# Mutating a nanobody against a flavin reductase

A tryptophan, with its broad aromatic ring, is the most distinctive residue of this site on a flavin reductase from Hyphomicrobiales. It sits on a strand, near a second strand and a loop bearing a glutamate. The binder is a 114-residue nanobody, numbered sequentially rather than by an antibody scheme. All structures and changes in binding described here are computed, not measured.

Target sequence: MAEDEHSGPSLPKPSADQFKTSMRHLAGAVCVVTTGEGDQRTGFTATSVTALSADGPTIMTALNRGSSSWRALERGRHFCINILSAEHQAVAQSFSGFGGAQGADRYEGARWWQMETGGLALEGALASFDCELEEAIIHRSHAIVIGLVRTIATFDANEPLLYWRGAYRHLKA

Starting nanobody: DVQLQESGGGLVQAGGSLRLSCAASGSTGSIKMIGWWRQAPGKEREFVARITKDGDTSLADSVKGRFTISIDSAENTLALQMNRLKPEDTAVYYCFALAKRPYWGQGTQVTVSS

Here is the predicted structure of the unmutated complex.
């Protein structure tokens, strides 16, 4: 925190609760990011995935540095970003820790295949991006990771899985 | 669509050799990359080897120097020559083709006894 290089009170800031409540209005496409290897495989559900540059190409996402995913990603220096279809809600729930799943247990109930960097692609994902870690930018409790995309697999798939106002959503026909 | 059919799997003693084949049919002109993945019991499908449309090859570190991947372009047939096999190579081996989307074969069992 900028300590206060001065004696007066700091300007007020919104509370964490107000911030979280308001962020529920930002609709997002649901992805699962996988990293680690073998019995140390892990991953997380994310709505912060975004394309960065077609030159590379590069893609980015953010994650909490306290997580097993950060430790595995930092050590192995690879990750795979999987864009989920509407059929993949259970996968999204597992990788968010629903039901207590941790680490490799999060992978149960779906089929995966290893891409060339070692990252695991979800069979049937709308797209999977096989990434080498190019840069990690540390900011407070989080890291922004930039991946250099080595291989892309795309599946002729249905509609995306969305997240909005604390719930998984689907596009209407 | 692309259809893939593997053959050549079987039981072999450690140190032995096997040659796997994969016949591709259908819209094969759209294939950008073709290769082999394997799955041991309780594990995910693991990368083994692939070759791109331009002829560039890549092999997993665990099989470099022992396995060779090749294409018979006249027959649209992918081959994996597996030498000096180890018990750790025991798995179902899948042919894989990437066009706009991934396509998988049914798999062929390779078992390496000690």
């Amino acid at each position: 925190m900028a300590e206060d290089e001065h004696s007066g009170p700091s300007l007020p800031k919104p509370s964490a609760d107000q911030f979280k409540t308001s962020m529920r209005h930002l609709a997002g496409a649901v992805c699962v990011v996988t990293t680690g290897e073998g019995d140390q495989r892990t991953g997380f559900t994310a709505t912060s995935v975004t394309a960065l540059s077609a030159d590379g190409p590069t893609i980015m996402t953010a994650l909490n540095r306290g997580s097993s995913s950060w430790r595995a990603l930092e050590r192995g220096r690879h990750f795979c970003i999987n864009i989920l279809s509407a059929e993949h809600q259970a996968v999204a729930q597992s990788f968010s820790g629903f039901g207590g799943a941790q680490g490799a247990d999060r992978y149960e109930g779906a089929r995966w295949w290893q891409m060339e960097t070692g990252g695991l692609a979800l069979e049937g994902a709308l797209a999977s991006f096989d990434c080498e870690l190019e840069e990690a930018i540390i900011h407070r409790s989080h890291a922004i990771v930039i991946g250099l995309v080595r291989t892309i697999a795309t599946f002729d798939a249905n509609e995306p899985l969305l997240y909005w106002r604390g719930a998984y959503r689907h596009l209407k026909a | 669509d692309v259809q893939l059919q593997e053959s050549g799997g079987g039981l072999v003693q450690a140190g032995g050799s096997l040659r796997l084949s994969c016949a591709a049919s259908g819209s094969t002109g759209s294939i950008k990359m073709i290769g082999w993945w394997r799955q041991a019991p309780g594990k995910e499908r693991e990368f083994v080897a692939r070759i791109t449309k331009d002829g560039d090859t890549s092999l997993a570190d665990s099989v470099k120097g022992r396995f060779t991947i090749s294409i018979d372009s006249a027959e649209n047939t992918l081959a994996l020559q597996m030498n000096r096999l180890k018990p750790e190579d025991t798995a179902v081996y899948y042919c894989f083709a990437l066009a706009k989307r991934p396509y998988w074969g049914q798999g062929t069992q390779v078992t390496v006894s000690s």

In the starting model, the target's W113 is surrounded by the binder's W37, R45, F96 and W104. Binder E44 forms a salt bridge with target R41, and binder R50 forms another with target E116. In the binder's CDR3 loop, L98 rests on target A153, while R101 and P102 lie against target F155. Every mutation is made in the binder, on the running best.

## Trial 1: T52D/S58A

Problem: Which direction does predicted binding move with T52D/S58A?

Solution: Nowhere; it stays about flat. Both positions lie in CDR2. Neither threonine nor aspartate at 52 makes a lasting contact, and alanine at 58 only grazes target E116, as serine does. The starting design remains the running best.

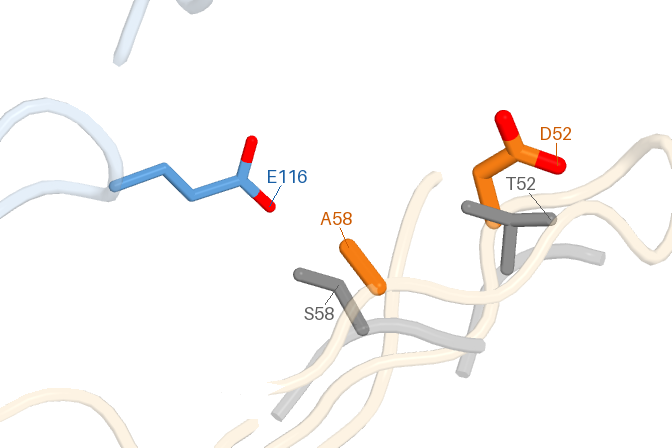
T52D and S58A near target E116, with old side chains in gray, new ones in orange and target residues in blue. Here and below, any dashes link polar atoms that lie close in one sampled model; a bond that most other predictions lack is treated as absent in the text.

## Trial 2: L98E

Problem: Would L98E help or hurt the modelled interaction with the target?

Solution: Hurt. Leucine in this CDR3 position packs against target A153, whereas the glutamate variant cannot be placed reliably on the target. A carboxylate is probably a poor partner for alanine's nonpolar methyl group. L98 stays.

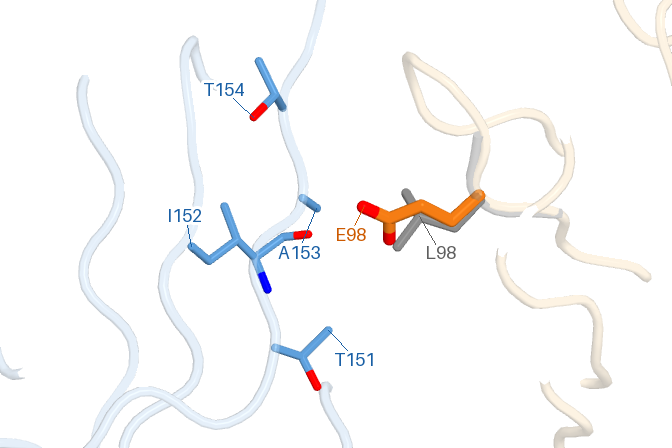
L98E, overlaid on the earlier design's pose, beside target T151, I152, A153 and T154.

## Trial 3: M33I

Problem: Does the M33I variant gain or lose predicted affinity?

Solution: It gains. Methionine at this CDR1 position has no stable contact, while isoleucine brushes target T151. Elsewhere, binder P102 gains packing on target W113, and binder R50 loses its packing on E116 but keeps the salt bridge. The stiffer, branched side chain may help by settling the neighbouring loops. M33I joins the running best.

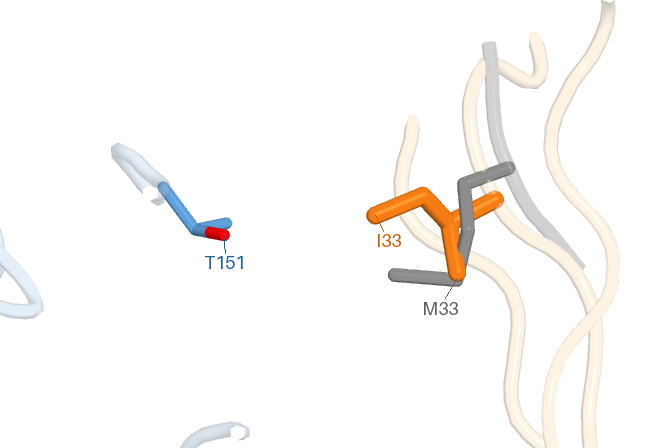
M33I beside target T151.

## Trial 4: S58K/A99G

Problem: How would S58K/A99G change the computed interaction?

Solution: It would weaken it. In the running best, binder S58 hydrogen-bonds to target E116; the lysine bonds to that residue's backbone. Neither alanine nor glycine at 99 holds a contact, but the adjacent binder K100 loses its backbone hydrogen bond to target T154. Glycine may loosen CDR3, though this pair cannot separate the two effects. Neither mutation is kept.

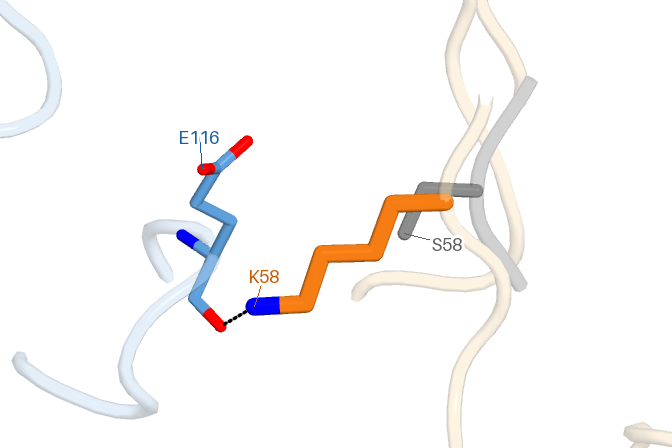
S58K beside target E116.

## Trial 5: R101K/P102L

Problem: Does R101K/P102L push predicted affinity up or down?

Solution: Down, a long way. Before the change, binder R101 lies on target F155 and P102 on target W113; afterwards, the model finds no dependable pose. Lysine keeps the charge but lacks arginine's flat guanidinium group, and leucine lacks proline's backbone constraint. Either loss could matter, and both mutations are dropped.

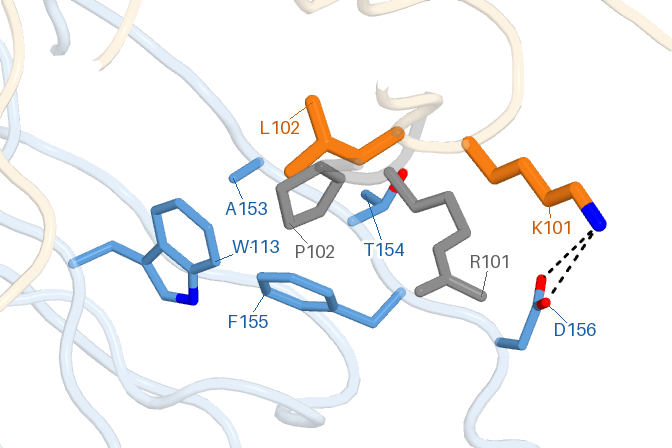
R101K and P102L with target W113, A153, T154, F155 and D156.

## Trial 6: R50Y/R101S

Problem: Is R50Y/R101S expected to hold the target more firmly than the running best does?

Solution: No, far less firmly. Tyrosine cannot reproduce the salt bridge from R50 in CDR2 to target E116, and serine offers target F155 much less surface than R101 does. The variant's placement is uncertain, and the loss cannot be assigned to either mutation. Both arginines stay.

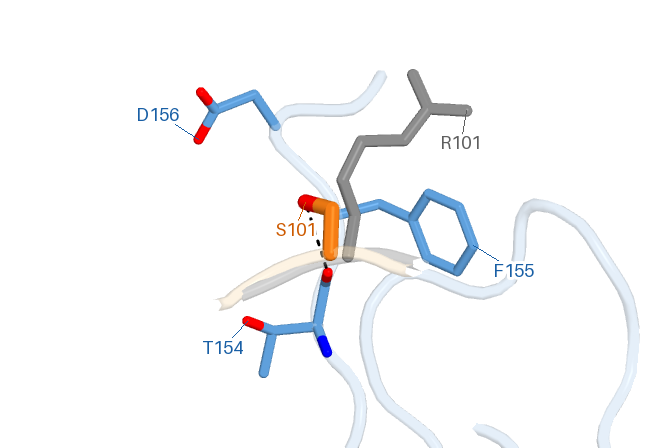
R101S near target T154, F155 and D156.

## Trial 7: T52D/A99V

Problem: Which way does predicted binding move with T52D/A99V?

Solution: Upward. Neither position touches the target consistently, before or after, although binder E44 gains packing on target R41. The contacts do not really explain the result. Valine might stiffen CDR3, but neither mutation is tested alone. Both enter the running best.

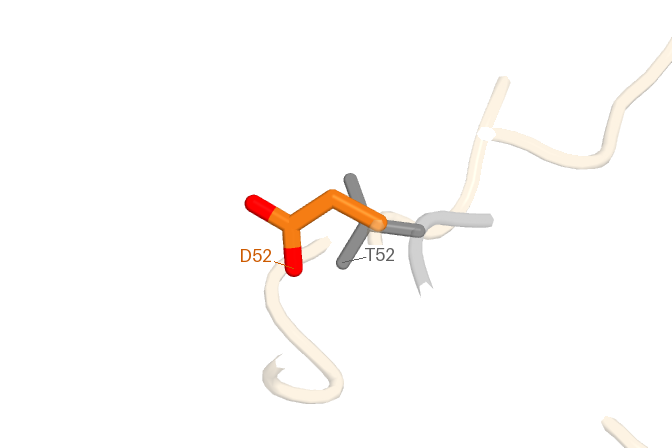
T52D, with no target residue near enough to be drawn.

## Trial 8: P102F

Problem: Would P102F help or hurt in the model?

Solution: Hurt, badly. Proline here packs against both W113 and F155 of the target, while the phenylalanine variant has no trustworthy pose. Proline's compact ring probably suits these aromatic neighbours while fixing the shape of CDR3. P102 stays.

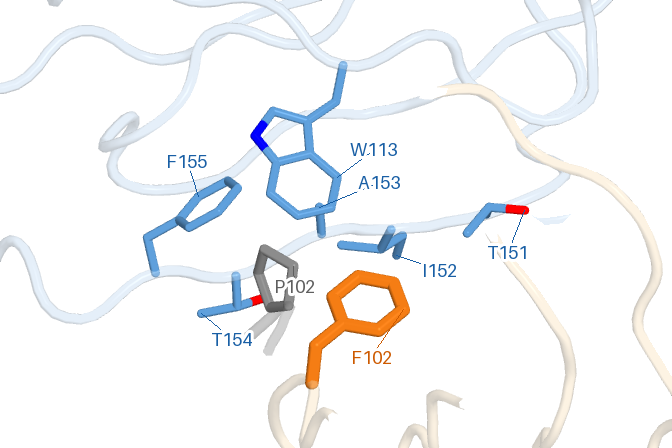
P102F with target W113 and the stretch from T151 to F155.

## Trial 9: I33M

Problem: Does the I33M variant gain or lose computed affinity?

Solution: It loses a great deal. Isoleucine skims target T151; the restored methionine skims both T151 and E116, and binder E44 loses its packing on target R41. Such faint contacts hardly account for the size of the drop, but its direction agrees with trial 3. I33 is retained.

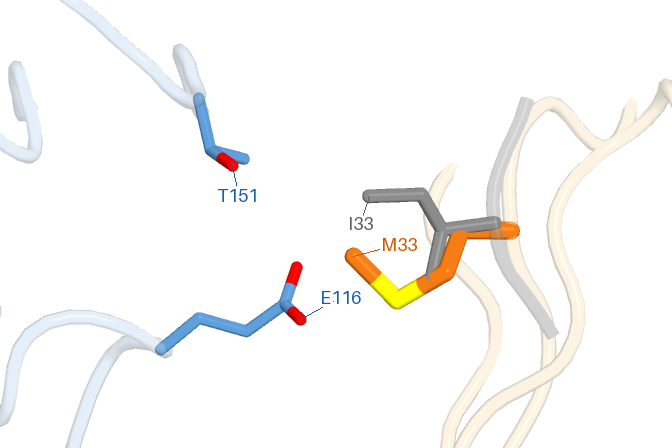
I33M near target E116 and T151.

## Trial 10: L98F

Problem: How would L98F change the predicted interaction?

Solution: It would weaken it greatly. Phenylalanine keeps leucine's contact with target A153 and also reaches W113. However, target E116 loses both its packing with binder F47 and its hydrogen bond with binder S58. The larger ring may shift the nanobody, gaining a local contact at the expense of distant ones. The mutation is dropped.

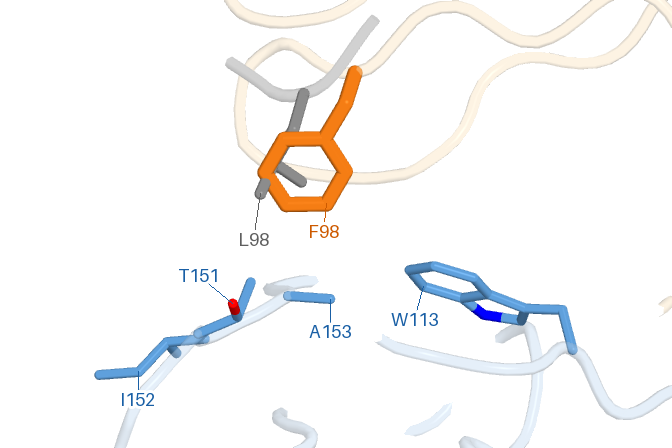
L98F with target W113, T151, I152 and A153.

## Trial 11: I33N

Problem: Does I33N push expected affinity up or down?

Solution: Down. Isoleucine's light touch on target T151 disappears, and asparagine finds no regular partner. With methionine also faring worse, the position seems to favor a side chain that is both nonpolar and branched. The running best is unchanged.

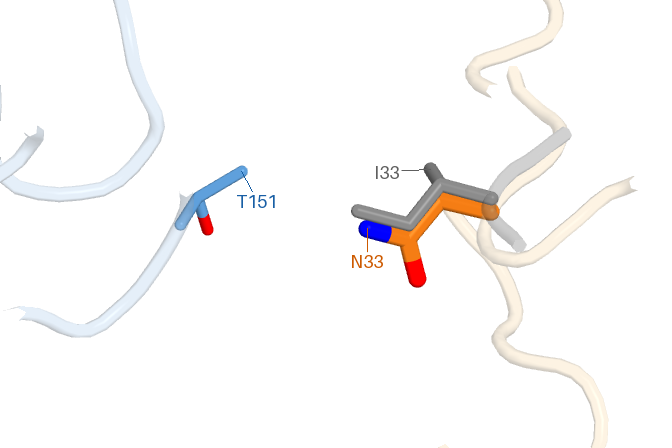
I33N near target T151.

## Trial 12: L98F/P102E

Problem: Is L98F/P102E predicted to bind more firmly than the running best?

Solution: No, much less firmly. The running best has L98 on target A153 and P102 on target W113 and F155, but the variant cannot be positioned with confidence. L98F is already costly alone, so the effect of placing glutamate beside two aromatic rings remains unclear. Neither is kept.

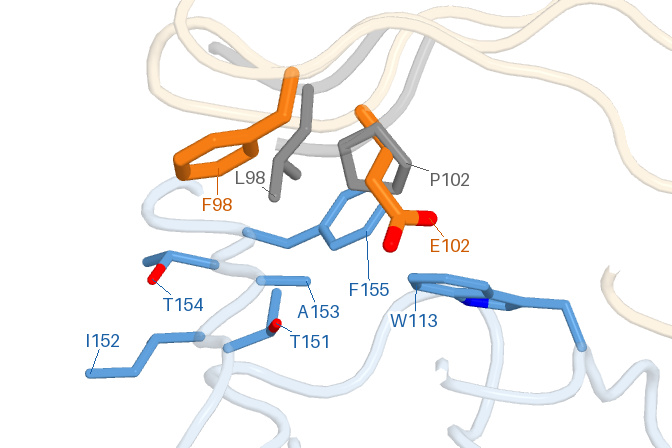
L98F and P102E, overlaid on the earlier design's pose, with target W113 and T151 to F155.

## Trial 13: L98I/R101N

Problem: Which direction does modelled binding move with L98I/R101N?

Solution: Steeply downward. Isoleucine trades leucine's packing on target A153 for glancing contacts with T151 and I152. Asparagine only brushes target T154, F155 and D156, where arginine lay against F155. Binder E44 and R45 also lose their packing on target R41 and W113, respectively. Together the mutations appear to unseat CDR3, and both are discarded.

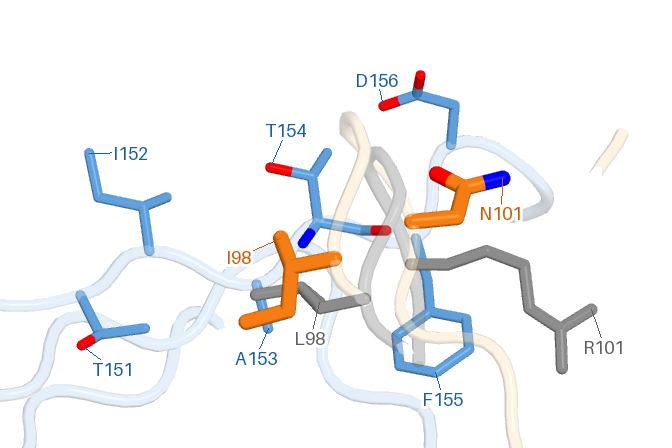
L98I and R101N along target T151 to D156.

## Trial 14: S58D

Problem: Would S58D help or hurt predicted binding?

Solution: Hurt, severely. Serine hydrogen-bonds to target E116, whereas the aspartate variant yields no reliable pose. Repulsion between two nearby carboxylates is the likely cause. The mutation is not carried forward.

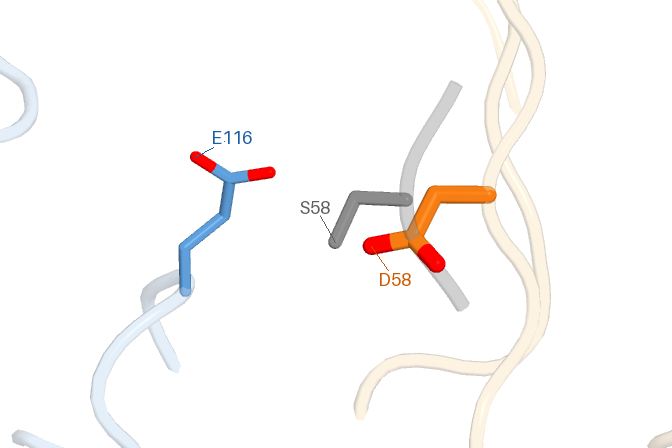
S58D beside target E116.

## Trial 15: S58K

Problem: Does the S58K variant gain or lose predicted affinity?

Solution: It gains. Where serine offers a hydrogen bond, lysine packs against target E116, bonds to its backbone and forms a salt bridge. A long, positive side chain plausibly complements this glutamate. The loss in trial 4 may therefore reflect A99G, although that design also lacked T52D/A99V. S58K is kept.

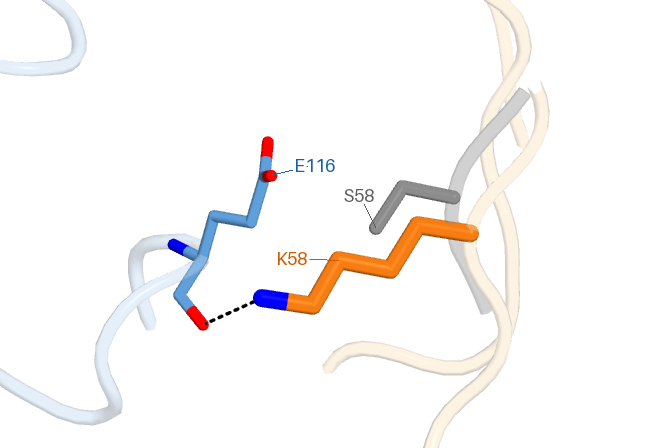
S58K next to target E116.

## What the target wants

The overall best design carries M33I/T52D/S58K/A99V. It is predicted to bind far better than the start, with a confidently modelled interface.

Final nanobody: DVQLQESGGGLVQAGGSLRLSCAASGSTGSIKIIGWWRQAPGKEREFVARIDKDGDTKLADSVKGRFTISIDSAENTLALQMNRLKPEDTAVYYCFALVKRPYWGQGTQVTVSS

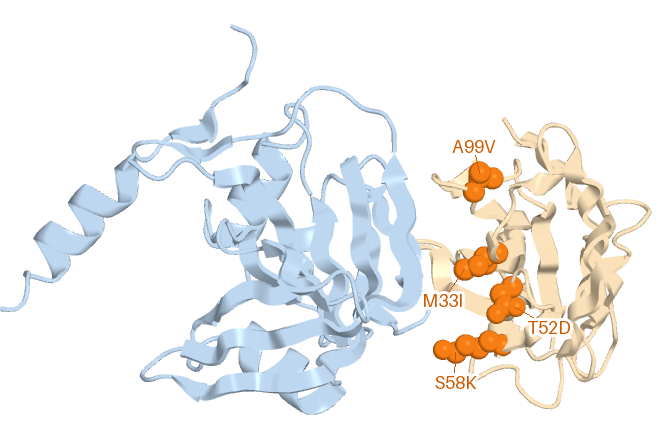
The final complex, with the target in pale blue, the binder in pale orange and side chains that differ from the start as orange spheres.

The modelled interface centres on target W113, enclosed by binder W37, R45, F96, P102 and W104. Binder W37, R45 and F47 hydrogen-bond with target Q114, and E44 pairs with target R41. Apart from P102, these binder residues are never mutated, so their importance is inferred from contacts.

Near target E116, the predictions favor positive side chains: arginine at 50 and lysine at 58. Along the target strand from T151 to F155, they favor the original L98, R101 and P102, with K100 and R101 making backbone hydrogen bonds to target T154. R50 and R101 are only changed in pairs, so their case is less direct. Isoleucine is preferred at 33, and D52 with V99 is favored as a pair.

The predictions argue against a negative charge at 58 or 98, an aromatic ring at 98 or 102, methionine or asparagine at 33, and possibly glycine at 99.